# Side-chain substitutions in a minibinder against a glycosyltransferase

The binder covers a surface of an Enterobacteriaceae glycosyltransferase where a helix lies beside several strands. The surface is largely nonpolar, with acidic side chains along the helix. The binder, an 88-residue miniprotein, meets it with strands of its own. All structures and binding effects described here are computed predictions, not measurements.

Target sequence: MKNIAFIITKSEIGGAQTWVNEIANLMKDDCNVYLITSDDGWLTQSNNFHGVYIIPGVKKYFSVSAYFKLIKFLRDNKITSLVASSANAGIYARLAKLACRFNCVYVSHGWSCLYNGDDLKIFFL

Starting binder sequence: QSDYFRIRYDGDTATAEFDGRKFSATGVSRDTVFAKADSRSVLLFPDDDGRAILIIYDDGKAKKYVGKYSVDDSDDDDSRILTININQ

Modelled complex:
């Protein structure tokens, strides 16, 4: 099985978390699906994840400690694909690609007119 | 409904079409797809064995497809087309 991780800053219920949970439910029969987030909440209580990993520092723009915890997790669990579902998650995912090999999926959870492609410029490559 | 999902990738951006609907994405590498997850989104996990898992999220409902994919380089110098054959 391939090892796939979702990284999202917050675990409280919301549109992004609902999306992640629905996708994880579909993928769990084909992949080992992991969740990386900053704190316990609605999403970490889901039965759709093979494992859940809490890194509190991912809610900050940059934390050296959170970055090293992330790359250690990605390596130890041989994560082949990382799905980043928030701005800070996207920053950590991009920086992690400097130290790890994995396929990265960046997801914008824009609400209606305010997130029409312009929020994707915040992720800068 | 289409028999395949096609993604045109030009480095930093991708466009995708499925069932007459268009999706847009930025920041996608050639082995992954980035999509907007408002009312329509797409998630693609290509495999080394020429297979891919494709998840299409449309109006609060998600559907999974598993299919074979091919990658073609465009003669026009700037794009790669990823096609996922979705068997019905």
């Amino acid at each position: 099985m391939k090892n796939i991780a979702f990284i999202i800053t917050k675990s409280e219920i919301g549109g992004a978390q609902t999306w992640v949970n629905e996708i994880a439910n579909l993928m769990k029969d084909d992949c080992n699906v992991y969740l990386i987030t900053s704190d316990d909440g609605w999403l970490t209580q889901s039965n759709n994840f093979h494992g859940v990993y809490i890194i509190p520092g991912v809610k900050k723009y940059f934390s050296v400690s959170a970055y090293f915890k992330l790359i250690k997790f990605l390596r130890d669990n041989k994560i082949t694909s990382l799905v980043a579902s928030s701005a800070n998650a996207g920053i950590y995912a991009r920086l992690a690609k400097l130290a790890c090999r994995f396929n990265c999926v960046y997801v914008s959870h824009g609400w209606s007119c305010l997130y029409n492609g312009d929020d994707l410029k915040i992720f800068f490559l | 409904q289409s028999d395949y999902f096609r993604i045109r990738y030009d480095g930093d951006t991708a466009t995708a079409e499925f069932d007459g609907r268009k999706f847009s994405a930025t920041g996608v590498s050639r082995d992954t797809v980035f999509a907007k997850a408002d009312s329509r989104s797409v998630l693609l996990f290509p495999d080394d064995d020429g297979r891919a898992i494709l998840i299409i999220y449309d109006d609060g409902k998600a559907k999974k497809y598993v299919g074979k994919y091919s990658v073609d380089d465009s003669d026009d110098d700037d794009s790669r087309i990823l096609t996922i054959n979705i068997n019905q």

Substitutions are always in the binder, and each variant is built on the running best, initially the starting design.

## The target helix and neighboring strands

A62T alters a strand 7 alanine that grazes target E22, I23 and L26. Relative to the running best, the variant is predicted to bind worse and is dropped. No reliable bound model emerges, perhaps because a branched side chain fits poorly so close to the helix.

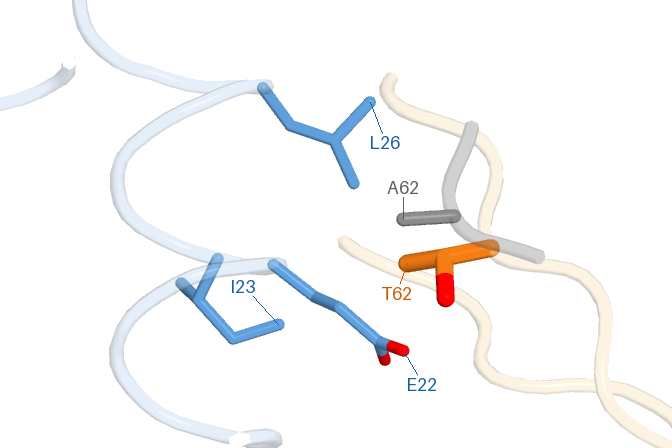
A62T beside target E22, I23 and L26, with the old side chain gray, the new one orange and target residues blue. Only one of the repeated predictions is pictured each time, with dashes for its possible hydrogen bonds; the text goes by what most predictions agree on, which may be fewer bonds.

F34Y/K36R/A62T adds two strand 4 changes to the same threonine. Binder F34 rests on target V105, Y106 and V107, and binder K36 on target Y115. The predicted verdict is worsened binding, and the variant is discarded. Its placement is again uncertain. A62T could explain that alone, so little follows about the other two.

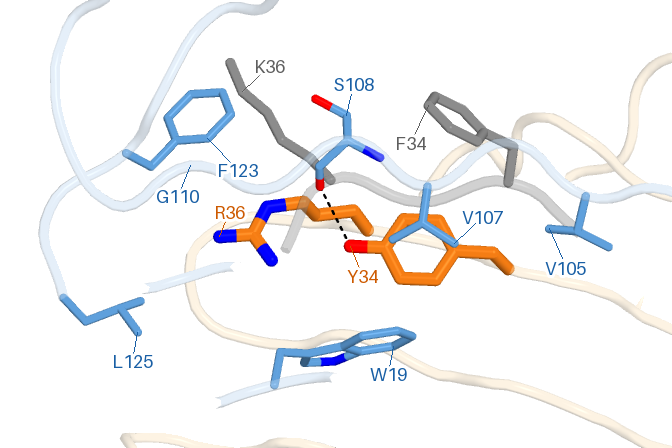
F34Y and K36R near target W19, V105, V107 and F123.

A35I/K64V replaces an alanine with no steady target contact and a lysine that lies against target L26, hydrogen-bonds to its backbone and forms a salt bridge with target D30. The pair is predicted to leave a poorer binder and is not kept. The model settles on no dependable arrangement. Valine cannot make either polar interaction, a plausible cause, although A35I may contribute.

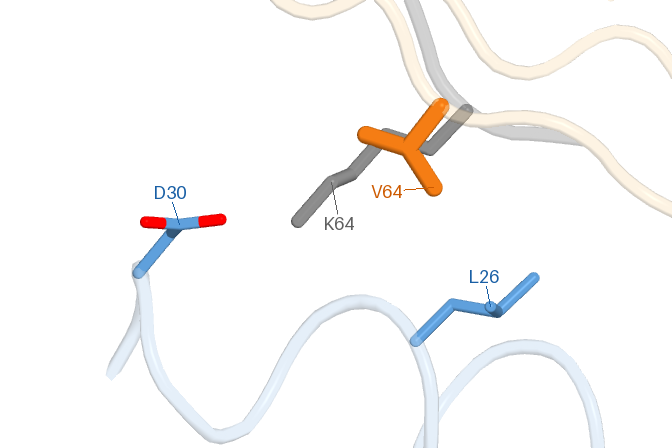
K64V with target L26 and D30.

D38A removes a charge from a loop position that makes no lasting contact with the target. It renders the binder neither more nor less potent in the prediction, so the running best stands. The binder shifts: its A38 brushes target G110 and C113, and its strand 5 gains target F124 and L125, while contacts with target I4, V105 and V107 are lost. These changes may cancel.

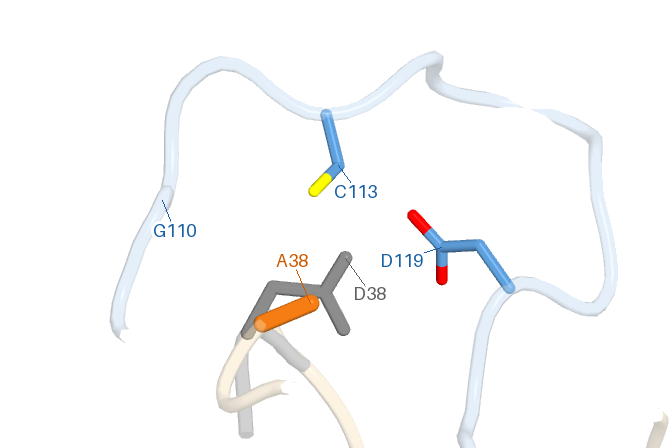
D38A near target G110, C113 and D119.

I53E/Y57M changes two strand 6 residues, which lie against target D30 and W19 respectively. For predicted binding, the pair is harmful and is set aside. The complex cannot be modelled with confidence. Repulsion between the new glutamate and target D30 is a reasonable suspect, but the methionine's effect cannot be separated from it.

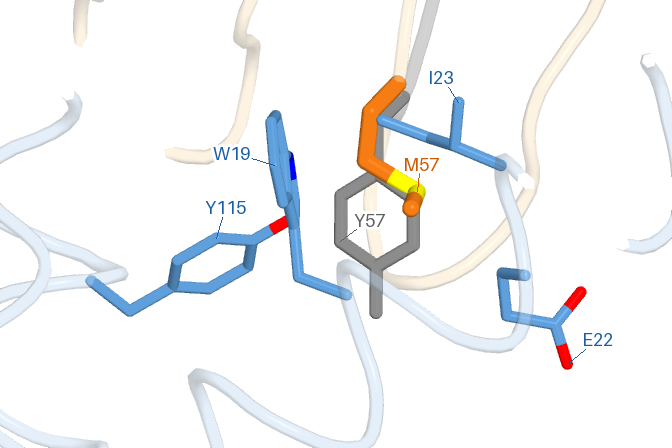
Y57M with target W19, E22, I23 and Y115.

F34Y/Y57T adds a hydroxyl to the ring covering target V105 to V107 and removes the ring touching target W19. Relative to the running best, it is expected to bind about the same and is not adopted. Binder Y34 contacts target V107 and hydrogen-bonds to the backbone of target S108. Binder T57 only skims target W19 and I23, and binder S41 loses its hydrogen bond to that tryptophan. The new bond may offset these losses.

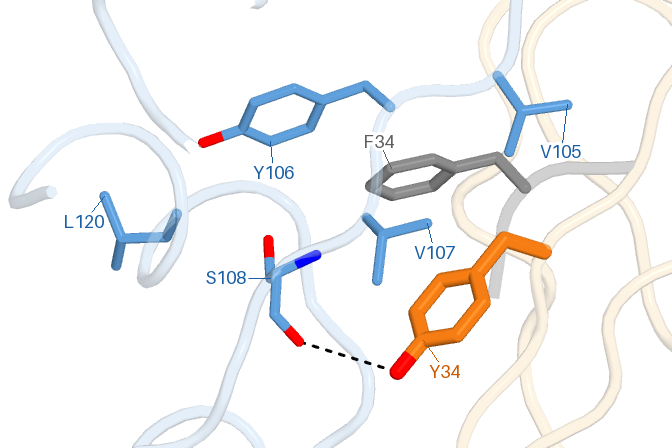
F34Y beside target V105, Y106, V107 and S108.

F34I/K64Q exchanges the same phenylalanine for a branched aliphatic residue and neutralizes the lysine paired with target D30. The computed verdict is worsened binding, and neither change is retained. No trustworthy binding geometry is found. Both variants so far that remove the charge at binder position 64 fare poorly, suggesting that the salt bridge matters, though neither isolates it.

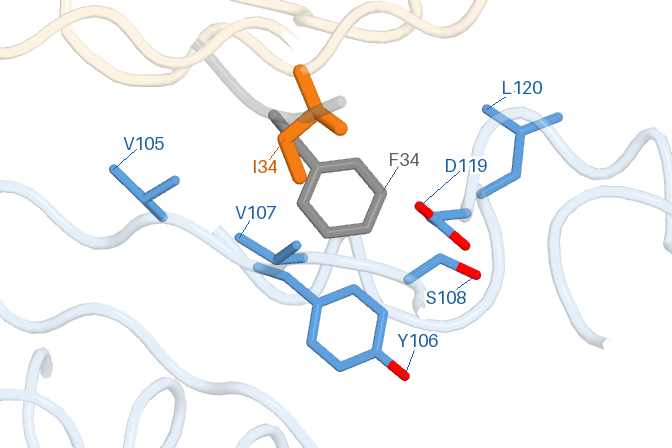
F34I against target V105, Y106, V107 and S108.

F34M/I53N puts a flexible chain in place of the ring on target V105 to V107, and an amide in place of the isoleucine on target D30. Against the running best, it is predicted to leave binding essentially unchanged, so the starting design stays. In a shifted pose, binder M34 keeps target Y106, and binder N53 has no stable partner. The contacts do not explain why these losses are tolerated.

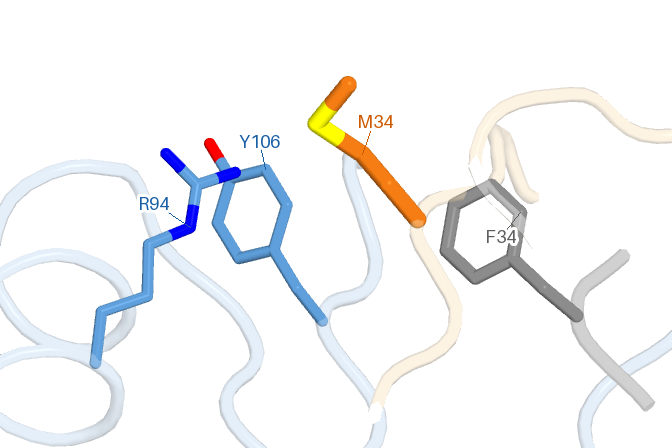
F34M with target R94 and Y106, the old binder superimposed on the new pose.

I55F enlarges a strand 6 residue that sits on target I23 and M27. It renders the binder more potent in the prediction and becomes the running best. Binder F55 keeps both partners and adds target L26. The pose adjusts, bringing binder A62 against target E22 and L26, while binder F45 leaves target V83 and binder K64 loses its hydrogen bond to the target backbone. The larger ring probably covers the helix's nonpolar face more fully.

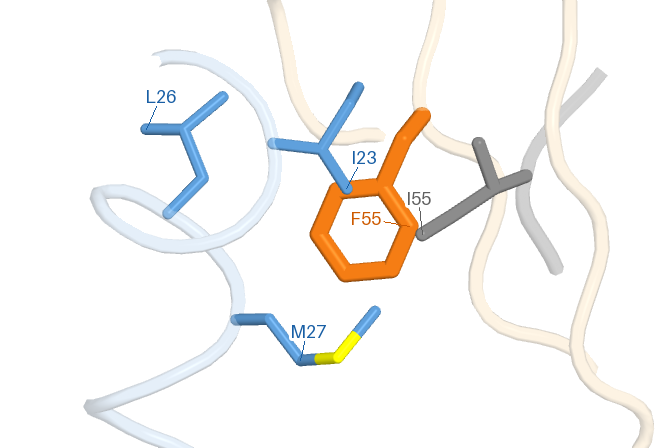
I55F against target I23, L26 and M27.

## The target strand around V105 and the interface rim

A25V/D31Q/T32V changes three binder residues: A25 has no steady target contact, D31 touches and hydrogen-bonds to target N103, and T32 rests on target V105. For predicted binding, the combination is strongly beneficial and is carried forward. Binder V32 lies against both target N103 and V105, whereas binder Q31 only grazes target S81 and N103, and binder V25 remains unengaged. Elsewhere, binder I7 and Y9 gain target F124, and binder V33 gains target F123. Replacing threonine's hydroxyl with a methyl plausibly suits the neighboring target valine, but the credit belongs to the set.

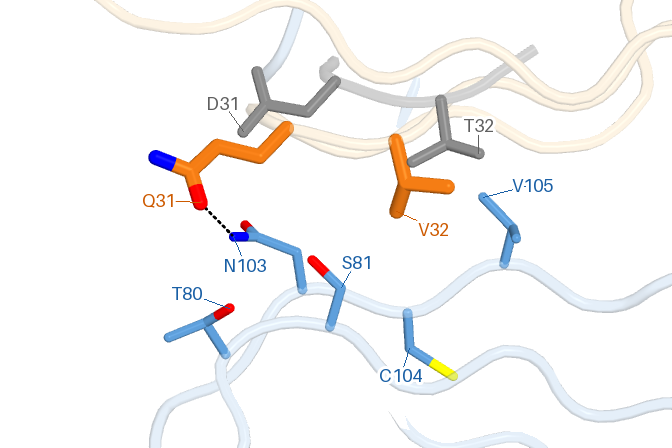
T32V and D31Q with target S81, N103, C104 and V105.

F34Y/P46L alters the phenylalanine, now on target W19, V105 and V107, and a strand 5 proline on target F123. Relative to the running best, it is predicted to bind better, and both substitutions are kept. Binder Y34 has the same partners as before. Binder L46 retains target F123 and hydrogen-bonds through its backbone to target K2. Replacing proline frees a backbone NH and may regularize the strand, although a contribution from the tyrosine cannot be excluded.

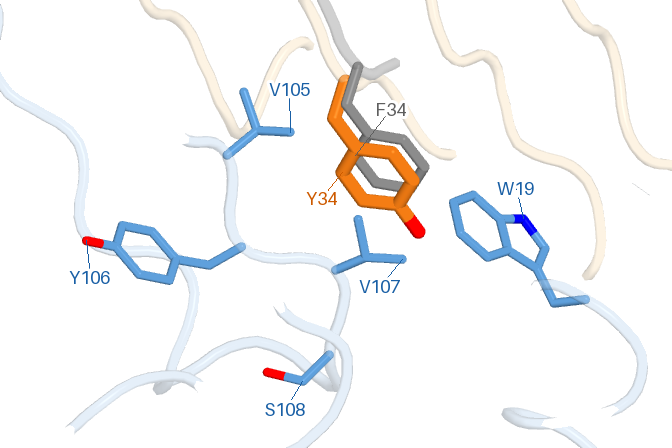
F34Y among target W19, V105, Y106 and V107.

I7K/A62G puts a charge where strand 1 meets target F124 and deletes the methyl touching target E22. The predicted verdict is greatly worsened binding, and the variant is rejected. Binder K7 finds no steady partner, the pose moves, and binder Y9 loses target L120 and F124. Binder G62 gains a backbone hydrogen bond to target E22, apparently too little to offset the lost nonpolar packing. Glycine may also loosen its strand.

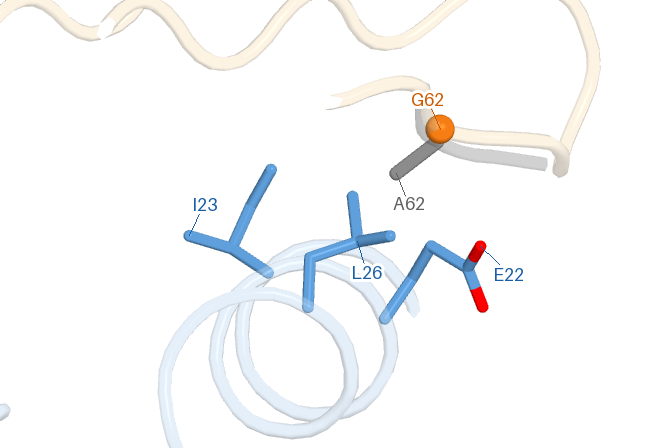
A62G beside target E22, I23 and L26.

K64R/R80Y replaces two basic binder residues. K64 pairs with target D30 and again hydrogen-bonds to the backbone of target L26, while R80 touches target F124 and bonds to its backbone. Against the running best, the variant is predicted to bind about equally and is not taken forward. Binder R64 preserves the salt bridge, and binder Y80 lies on target F124 and L125. Both hydrogen bonds disappear, but others form to target Y115 and N116. The result is consistent with either positive side chain serving at binder position 64.

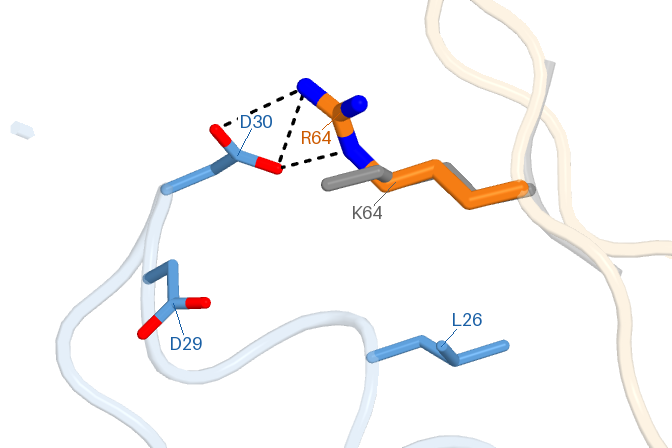
K64R with target L26, D29 and D30.

## Binder strand 3, nearby loops and the helix-facing strands

T13D/V25D introduces acids at two positions that lightly touch target L120. It renders the binder far less potent in the prediction and is discarded. Binder D13 has no consistent contact, and binder D25 merely brushes target S112. Binder I7 loses target F124, and binder Y9 loses target L120 and K121. Carboxylates are costly to shield from water, so one or both may disrupt this nonpolar patch.

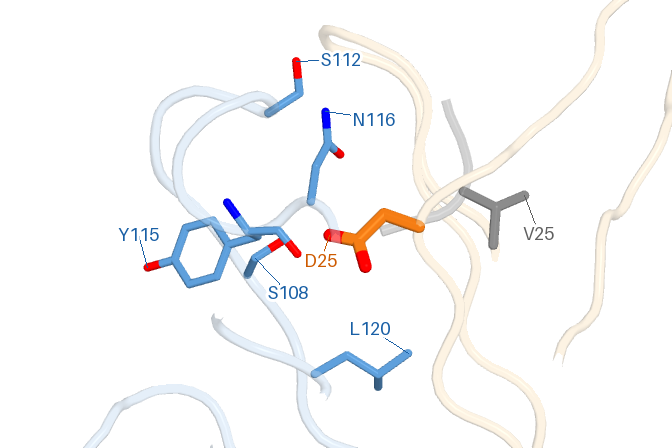
V25D near target S112, Y115, N116 and L120.

S29D/I53L changes a serine that lies on target N103 and C104 and hydrogen-bonds to the latter's backbone, along with the isoleucine on target D30. For predicted binding, the pair is beneficial and joins the running best. Binder D29 keeps the serine's interactions and adds a salt bridge to target K97, while binder L53 still touches target D30. Binder R30 and L43 gain target N103 and V83 respectively. The new charge pair is the likeliest explanation, though it is not tested alone.

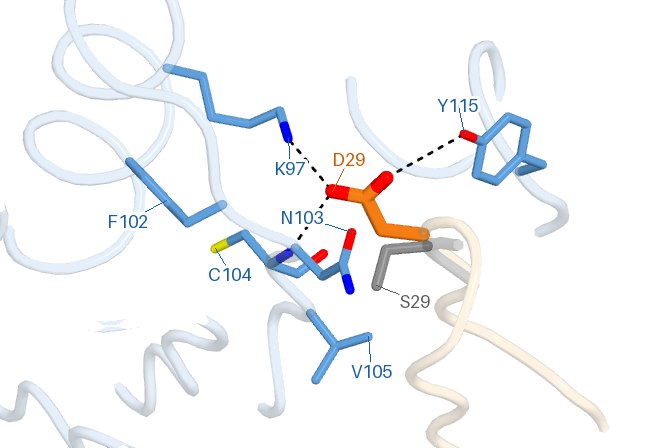
S29D with target K97, N103 and C104.

D12S/V28I alters a loop aspartate without a steady target partner and a valine that skims target V105. Relative to the running best, it is expected to bind about the same and is not retained. Binder S12 remains unengaged, and binder I28 only grazes target V105 and D119. Both positions seem too peripheral for these changes to matter.

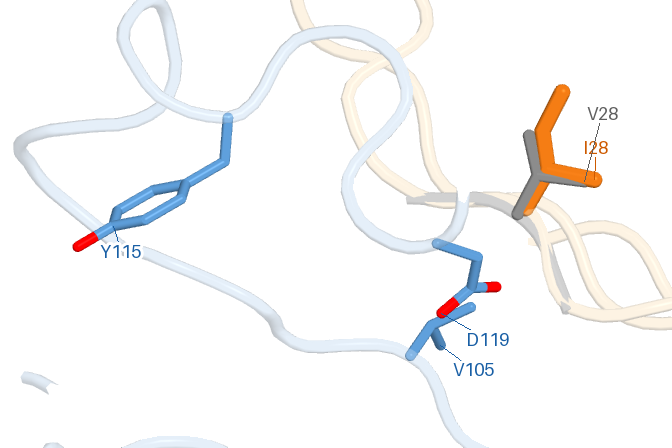
V28I near target V105, Y115 and D119.

S41G/F55D/K61E changes three binder residues facing the helix: S41 hydrogen-bonds to target W19, F55 covers target I23, L26 and M27, and K61 brushes target E22. The computed verdict is sharply worsened binding, and the running best stays. No credible bound arrangement results. An aspartate on the nonpolar helix face is probably costly, but glycine also removes the hydrogen-bonding hydroxyl, and the glutamate may repel target E22.

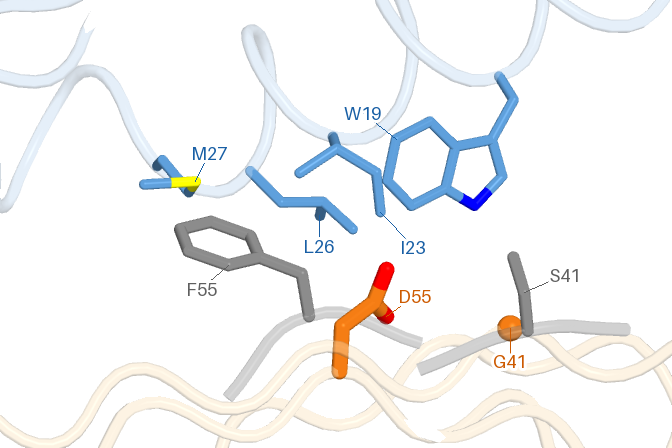
F55D and S41G with target W19, I23, L26 and M27.

## The whole interface

The overall best design carries A25V/S29D/D31Q/T32V/F34Y/P46L/I53L/I55F. It is predicted to bind far better than the starting design, and its interface is modelled with confidence.

Final binder sequence: QSDYFRIRYDGDTATAEFDGRKFSVTGVDRQVVYAKADSRSVLLFLDDDGRALLFIYDDGKAKKYVGKYSVDDSDDDDSRILTININQ

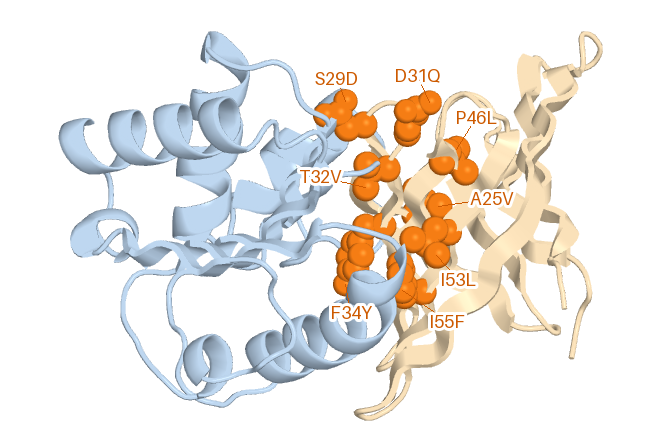
The final complex, with the target pale blue, the binder pale orange and side chains that differ from the start as orange spheres.

The predictions favor a nonpolar center spanning the target's helix and strands. The clearest preference is phenylalanine at binder position 55, over target I23, L26 and M27, the only gain traced to a single substitution. Binder L43 covers target F6, W19 and V83, and binder F45 covers target M1, I4, M27 and S81. Binder V32 and Y34 extend the packing over target V105, although position 34 appears to tolerate some variation. Binder Y34, Y57 and the hydrogen-bonding S41 surround target W19.

Around this center, the predictions favor complementary charges: lysine or arginine at binder position 64 for target D30, and aspartate at binder position 29 for target K97. They also favor alanine at binder position 62 and, less certainly, leucine at positions 46 and 53.

Threonine at binder position 62 is disfavored on its own. Combined substitutions further suggest avoiding glycine there, an uncharged residue at 64, acids at 53 or 55, and charges at 7, 13 or 25, near target L120 and F124.